Target, an AsnC family transcriptional regulator from Pseudomonadota: MDNLDKKILAHIQENGRISLTELSDKVGLSISPCQRRLKQLEDSGVISGYRAEVNPERIGLNFSAIVFVKMKNNSGDNIREFEQALMDIPEIIQAQSLLGDPDFILHIVTQDMKSFQQLYDRRLTQLPHITGITSTLVMKNIIPLRAMPI

Starting design, a 68-residue minibinder: SSEAEKDAAIKAMAKAFWDHFSRSKEAYVKANPDRVKSREDRVAVQDEFLDIKGDEYEEKFKEIKALQ

Predicted structure:
Amino acid sequence: MDNLDKKILAHIQENGRISLTELSDKVGLSISPCQRRLKQLEDSGVISGYRAEVNPERIGLNFSAIVFVKMKNNSGDNIREFEQALMDIPEIIQAQSLLGDPDFILHIVTQDMKSFQQLYDRRLTQLPHITGITSTLVMKNIIPLRAMPI
Amino acid sequence: SSEAEKDAAIKAMAKAFWDHFSRSKEAYVKANPDRVKSREDRVAVQDEFLDIKGDEYEEKFKEIKALQ
Repeated sequence: MDNLDKKILAHIQENGRISLTELSDKVGLSISPCQRRLKQLEDSGVISGYRAEVNPERIGLNFSAIVFVKMKNNSGDNIREFEQALMDIPEIIQAQSLLGDPDFILHIVTQDMKSFQQLYDRRLTQLPHITGITSTLVMKNIIPLRAMPI
Repeated sequence: SSEAEKDAAIKAMAKAFWDHFSRSKEAYVKANPDRVKSREDRVAVQDEFLDIKGDEYEEKFKEIKALQ
């Protein structure tokens, strides 16, 4: 990946809807080689996808929490069943397995504190194969998900 | 600095708030043992706590966040 590809990635990450004309101008390429490079970045999976960024507060998602999960044991079948159950809970916007204690971290957004507690009590405590679950509040989202460093 | 002291105080308030809410919900469930004989009963008692106290705690949380 050369410096021209890095410039393409920087501009695409700032504006996923940038026109080919504007992109080629900003990178310093004519349209045809810019288009070929962009296509190659997409086809290779360097650009893995495009999606809109949504401000959760503007759509009524005003509460954010982090949930820590400890598994009863770490057998592969139990972990797969647990992970599958996470996929069915749309309020979980990100989940990661951890090396150590806790076993998993869940990032959750809900409408408000009451809806979080209902989700917690009704769904999260019933996740399969868990032995412990705790939560904490997100007070401030200092750095939202942002561009990859190139 | 006074800004660092303010931030620490807000964080301490948020922690005390969350701890108090969590303990109050647990205490409410424990105070109603005759009504908690199944998982579904436990959830219903927890929902009742949220119906009684939820708006109060929600407003307190918004006040704490507004201090930031």

All structures and effects described here are computational predictions, and none has been confirmed by experiment.

## Step 1: position 17

Leucine in place of Phe17, in the binder's first helix, is predicted to be tolerated, ranking level with the starting design. The phenylalanine rests against target Met113, whereas the leucine has no lasting contact with the target, so this packing appears dispensable. The starting design remains the incumbent, the best design so far.

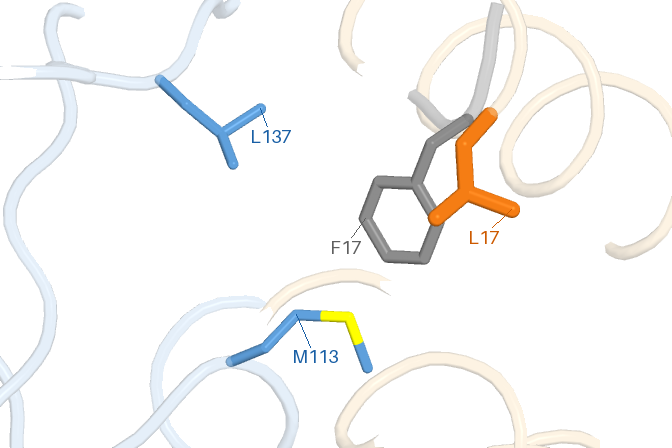
Leucine (orange) in place of binder Phe17 (gray), with target Met113 and Leu137 in blue. In every panel, a dashed line is a polar contact in that particular model; only those that persist from model to model count as bonds in the text.

## Step 2: position 46

With threonine in place of Gln46, in the second helix, the binder ranks about the same. Both residues lie against target Asp121, and threonine adds a hydrogen bond to it. Meanwhile, binder Lys25 trades its hydrogen bond to target Gln117 for simple packing, which may offset the gain. The swap is not kept.

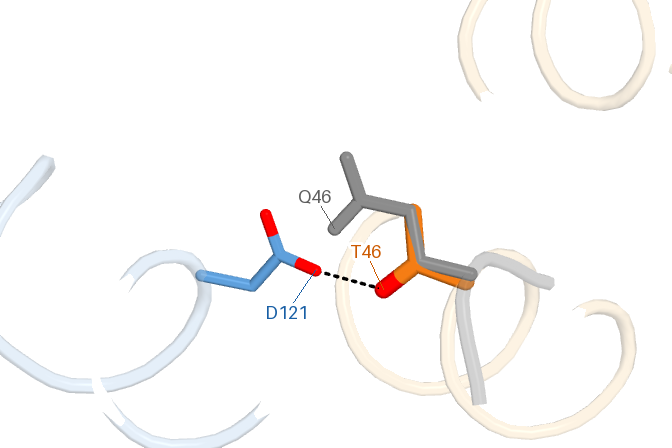
Threonine in place of binder Gln46, beside target Asp121.

## Step 3: position 61

Tryptophan in place of Phe61, in the binder's second helix, leaves the ranking essentially unchanged. Either ring meets target Phe63 and Leu137, and the larger one seems to gain nothing more from this hydrophobic patch. The incumbent keeps phenylalanine.

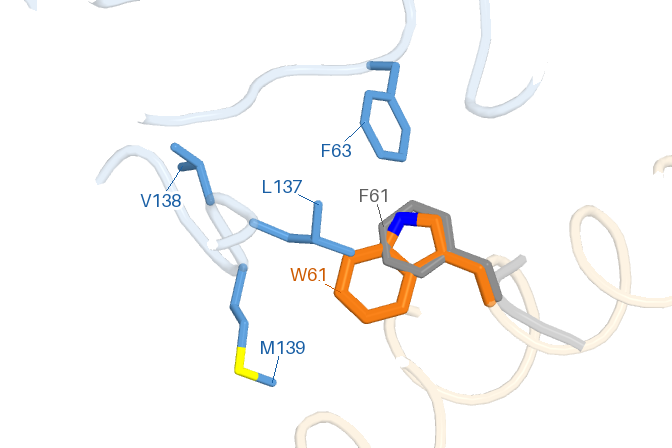
Tryptophan in place of binder Phe61, with target Phe63, Leu137, Val138 and Met139.

## Step 4: position 53

Glutamine in place of Lys53, also in the binder's second helix, is predicted to be neutral. Neither side chain engages the target consistently, which probably explains the indifference. Binder Phe61 picks up a contact with target Met139 without evident benefit, and the incumbent stands.

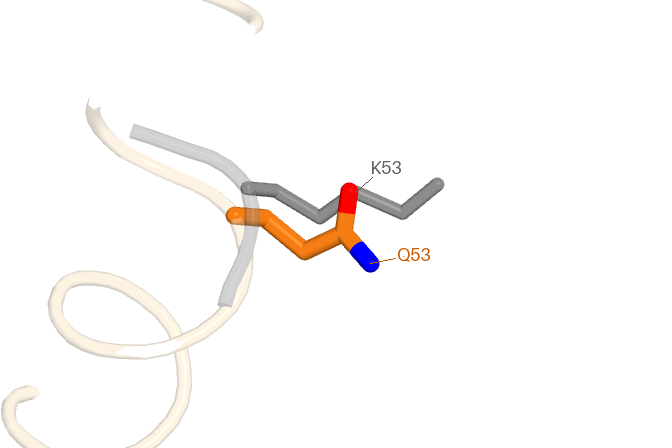
Glutamine in place of binder Lys53, with no target residue near enough to be drawn.

## Step 5: position 58

Serine in place of Glu58, in the binder's second helix, ranks higher and gives a new incumbent. The glutamate hydrogen-bonds to the backbone of target Met113 and Lys114, but brings its negative charge close to target Asp112. Serine keeps the bond to Lys114 and plausibly relieves both repulsion and crowding. Elsewhere, binder Leu50 and Phe61 gain contacts with target Gln118 and Met139, respectively, while binder Trp18 loses touch with target Phe63.

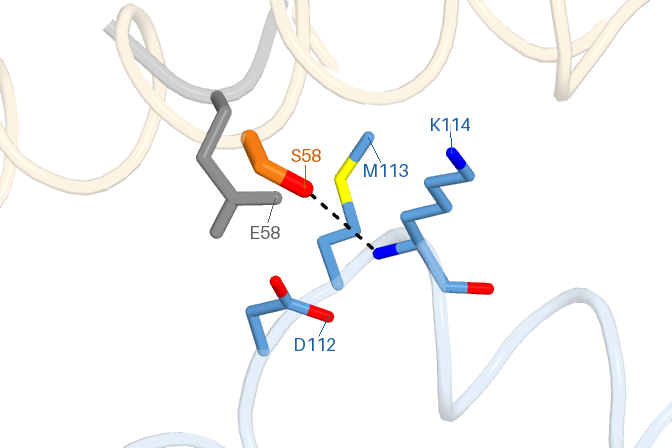
Serine in place of binder Glu58, with target Asp112, Met113 and Lys114.

## Step 6: position 21

Isoleucine in place of Phe21, in the binder's first helix, is predicted to be advantageous and is carried forward. The phenylalanine touches target Met113 and Gln117, and the isoleucine only Met113. One helical turn away, binder Lys25 now settles against target Asp121, suggesting that a less bulky neighbor lets the lysine fit better.

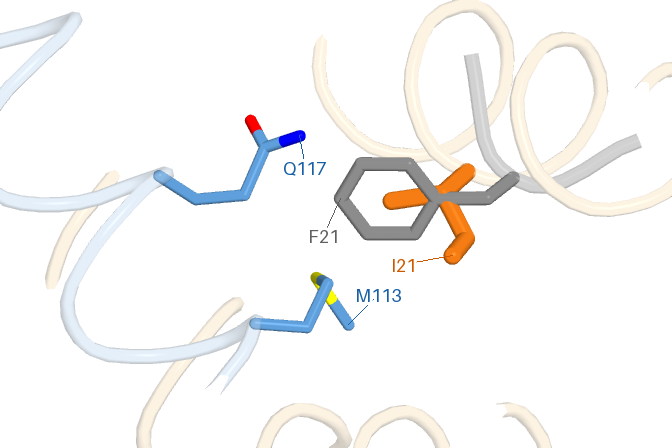
Isoleucine in place of binder Phe21, with target Met113 and Gln117.

## Step 7: position 58

The binder with histidine in place of Ser58 ranks lower than the incumbent. Histidine still touches target Asp112, but its hydrogen bond goes to the backbone of target Met113 instead of Lys114, and binder Asp55 loses its salt bridge to that lysine. New contacts between binder Trp18 and target Ser135 do not make up the difference. The ring may be too large to sit so near the target backbone, and serine stays.

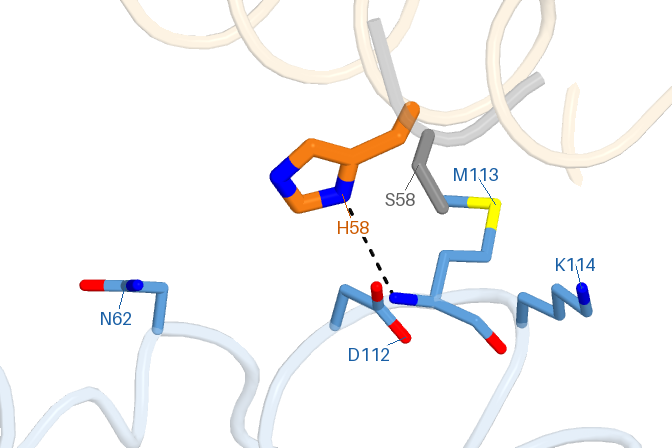
Histidine in place of binder Ser58, with target Asn62, Asp112, Met113 and Lys114.

## Step 8: position 58

Valine in place of binder Ser58 is predicted to be tolerated, with no gain over the incumbent. Its side chain cannot hydrogen-bond to the backbone of target Lys114, but it nestles against that residue and target Asp112. Compactness may therefore matter more here than the bond itself. The swap is not adopted.

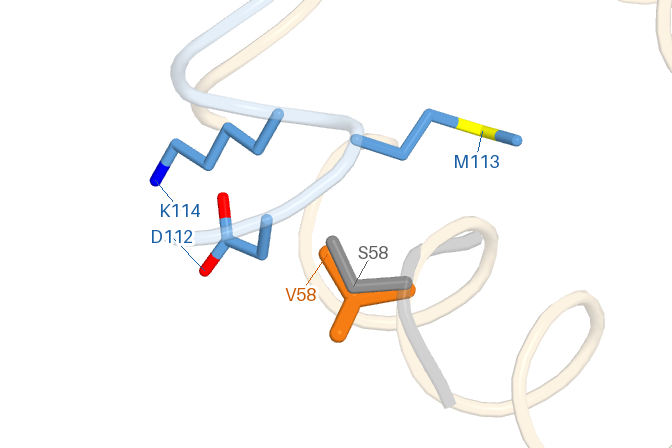
Valine in place of binder Ser58, with target Asp112, Met113 and Lys114.

## Step 9: position 61

Leucine in place of binder Phe61 ranks on a par with the incumbent. It preserves the contacts with target Met113 and Leu137 and also reaches target Phe63, so an aromatic ring seems unnecessary. Binder Trp18 gains a hydrogen bond to target Ser135, and binder Lys65 one to the backbone of target Val138, while binder Ser58 parts from target Asp112. Phenylalanine is retained.

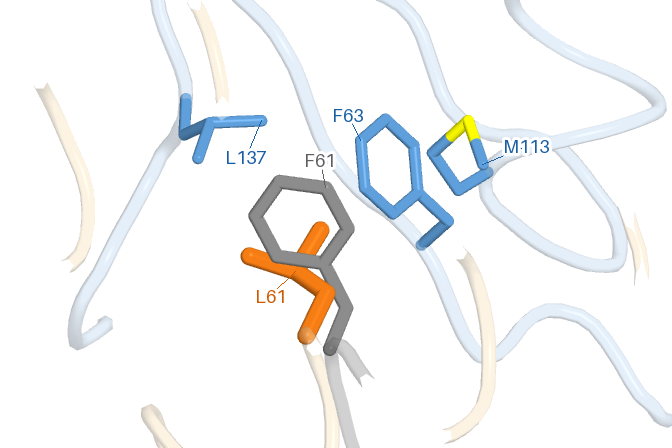
Leucine in place of binder Phe61, with target Phe63, Met113 and Leu137.

## Step 10: position 46

Glutamate in place of binder Gln46 is predicted to be damaging. The side chains have nearly the same shape and both lie against target Asp121, but glutamate sets one negative charge beside another. Repulsion is the likely cause, consistent with the earlier tolerance of uncharged threonine. The incumbent keeps glutamine.

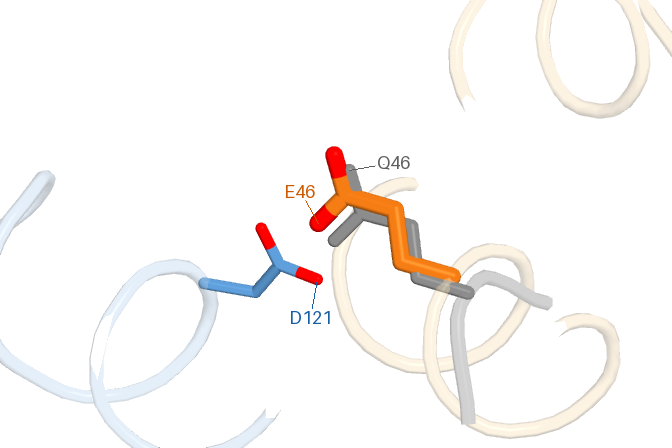
Glutamate in place of binder Gln46, beside target Asp121.

## Step 11: position 25

With glycine in place of Lys25, in the first helix, the binder ranks far lower. The lysine hydrogen-bonds to target Gln117 and forms a salt bridge with target Asp121, against which it also rests. With glycine, the binder can no longer be placed reliably on the target. Loss of these interactions is a plausible cause, although glycine's flexibility may also weaken the helix. The swap is discarded.

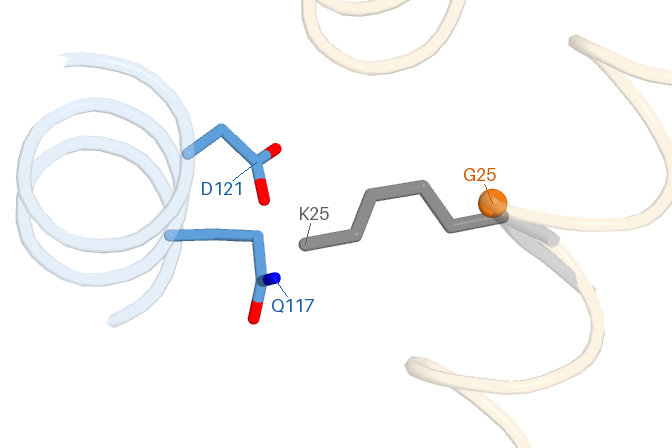
Glycine in place of binder Lys25, with target Gln117 and Asp121.

## Step 12: position 55

Asparagine in place of Asp55, in the binder's second helix, makes no appreciable difference to the ranking. The aspartate forms a salt bridge with target Lys114, which the neutral amide only grazes. This ion pair apparently contributes little, as is common where water competes for the charges. The incumbent is unchanged.

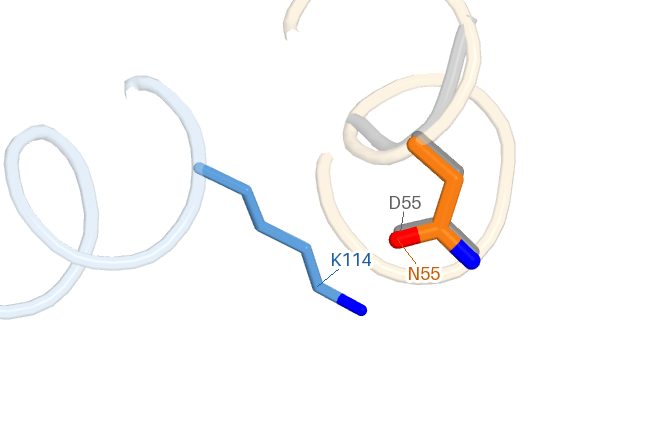
Asparagine in place of binder Asp55, beside target Lys114.

## Step 13: position 54

Glutamate in place of Gly54, in the binder's second helix, ranks lower and is not kept. Glycine hardly reaches target Lys114, whereas glutamate lies along it and forms a salt bridge. However, binder Asp55 loses its own bridge to that lysine, and binder Leu50 and Ser58 lose contact with target Gln118 and Asp112, respectively. Although binder Trp18 gains hydrogen bonding to target Ser135, the added side chain seems to disturb more than it contributes.

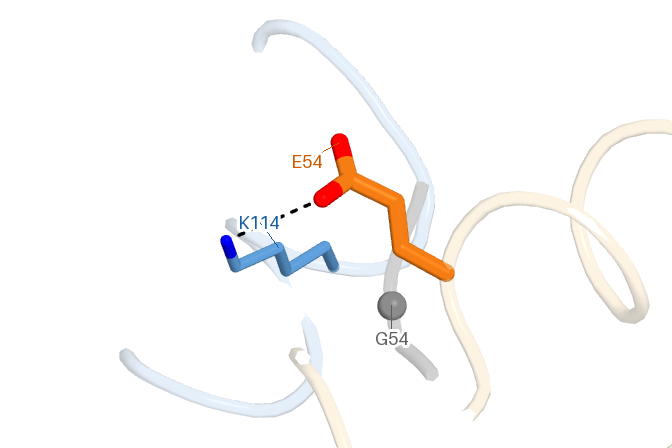
Glutamate in place of binder Gly54, beside target Lys114.

## Step 14: position 39

Asparagine in place of Arg39, in the binder's second helix, is predicted to be tolerated. The shorter residue still hydrogen-bonds to target Gln126 but lacks the arginine's packing against it, and binder Gln68 no longer leans on target Met139. Neither length nor positive charge appears essential here. With the ranking level, arginine stays.

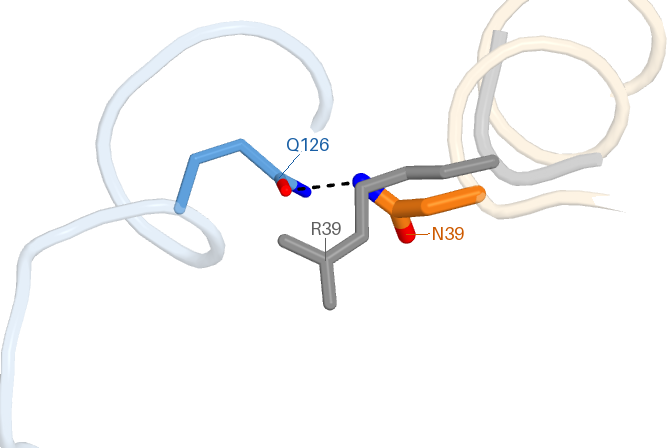
Asparagine in place of binder Arg39, beside target Gln126.

## Step 15: position 18

Phenylalanine in place of Trp18, in the binder's first helix, ranks far higher, and this variant becomes the incumbent. The tryptophan contacts target Phe63, Met113, Phe116, Gln117 and Leu137. Phenylalanine gives up Phe63 and Gln117, keeps the rest and adds target Ser135, while binder Ile21 now reaches target Gln117. The smaller ring may fit this largely hydrophobic surface better, though the contacts alone do not explain so large a gain.

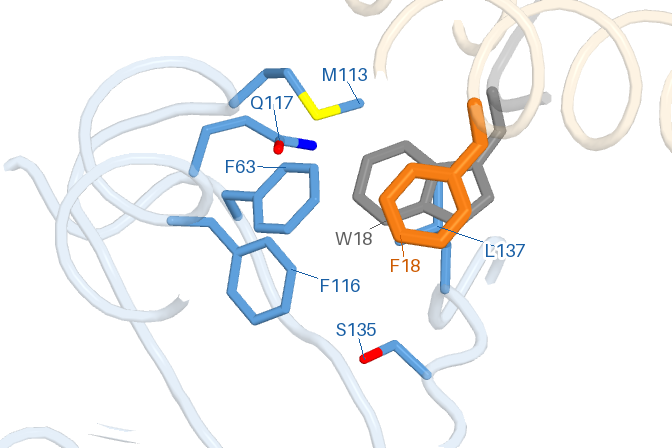
Phenylalanine in place of binder Trp18, with target Phe63, Met113, Phe116, Gln117, Ser135 and Leu137.

## Step 16: position 58

Lysine in place of binder Ser58 is predicted to be severely damaging and is rejected. In the incumbent, serine sits against target Asp112 and hydrogen-bonds to the backbone of target Met113 and Lys114. Lysine loses those bonds and, despite its complementary charge, only brushes Asp112. Target Lys114 switches its salt bridge from binder Asp55 to Asp51, binder Lys65 leaves target Met139, and binder Phe17 meets target Met113. As with glutamate and histidine, the side chain is probably too large for the site.

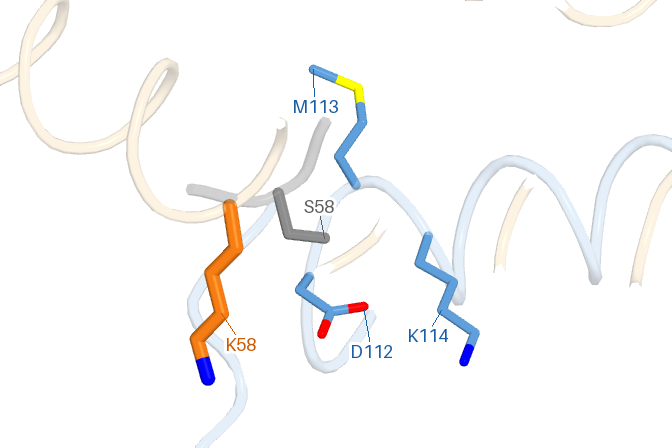
Lysine in place of binder Ser58, with target Asp112, Met113 and Lys114.

## Final design and target preferences

The best design overall carries phenylalanine in place of Trp18, isoleucine in place of Phe21 and serine in place of Glu58. It ranks far higher than the start, and its interface is predicted with confidence.

Final sequence: SSEAEKDAAIKAMAKAFFDHISRSKEAYVKANPDRVKSREDRVAVQDEFLDIKGDEYSEKFKEIKALQ

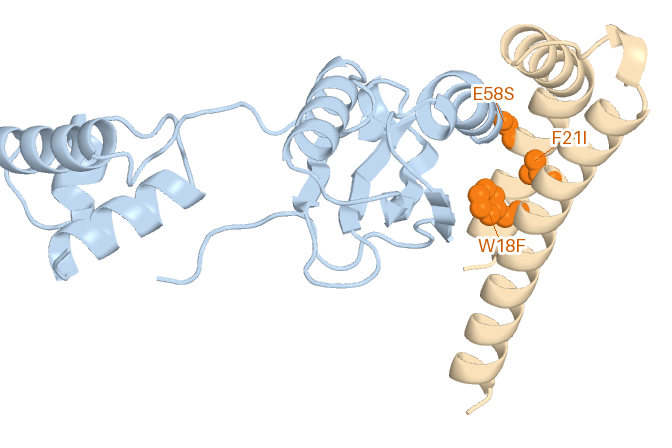
The final complex, with the target in pale blue, the binder in pale orange and the side chains that differ from the start as orange spheres.

The predictions favor hydrophobic side chains of moderate size against the surface around target Met113, Phe116 and Leu137. Phenylalanine is strongly preferred to tryptophan at binder position 18, and isoleucine outranks phenylalanine at 21, while position 61 accepts leucine, phenylalanine or tryptophan.

Among the binder's polar contacts, they favor lysine at 25 to engage target Gln117 and Asp121, an uncharged residue at 46, and a compact residue at 58, where valine does about as well as serine. Binder positions 17, 39, 53 and 55 are indifferent to the single swap tried at each.

The choices predicted to be worth avoiding in the binder are glycine at 25, glutamate at 46 or 58 next to the target's aspartates, and histidine or lysine at 58. Glutamate at 54 is also disfavored, even though it forms a salt bridge, so a new contact is best judged together with those it displaces.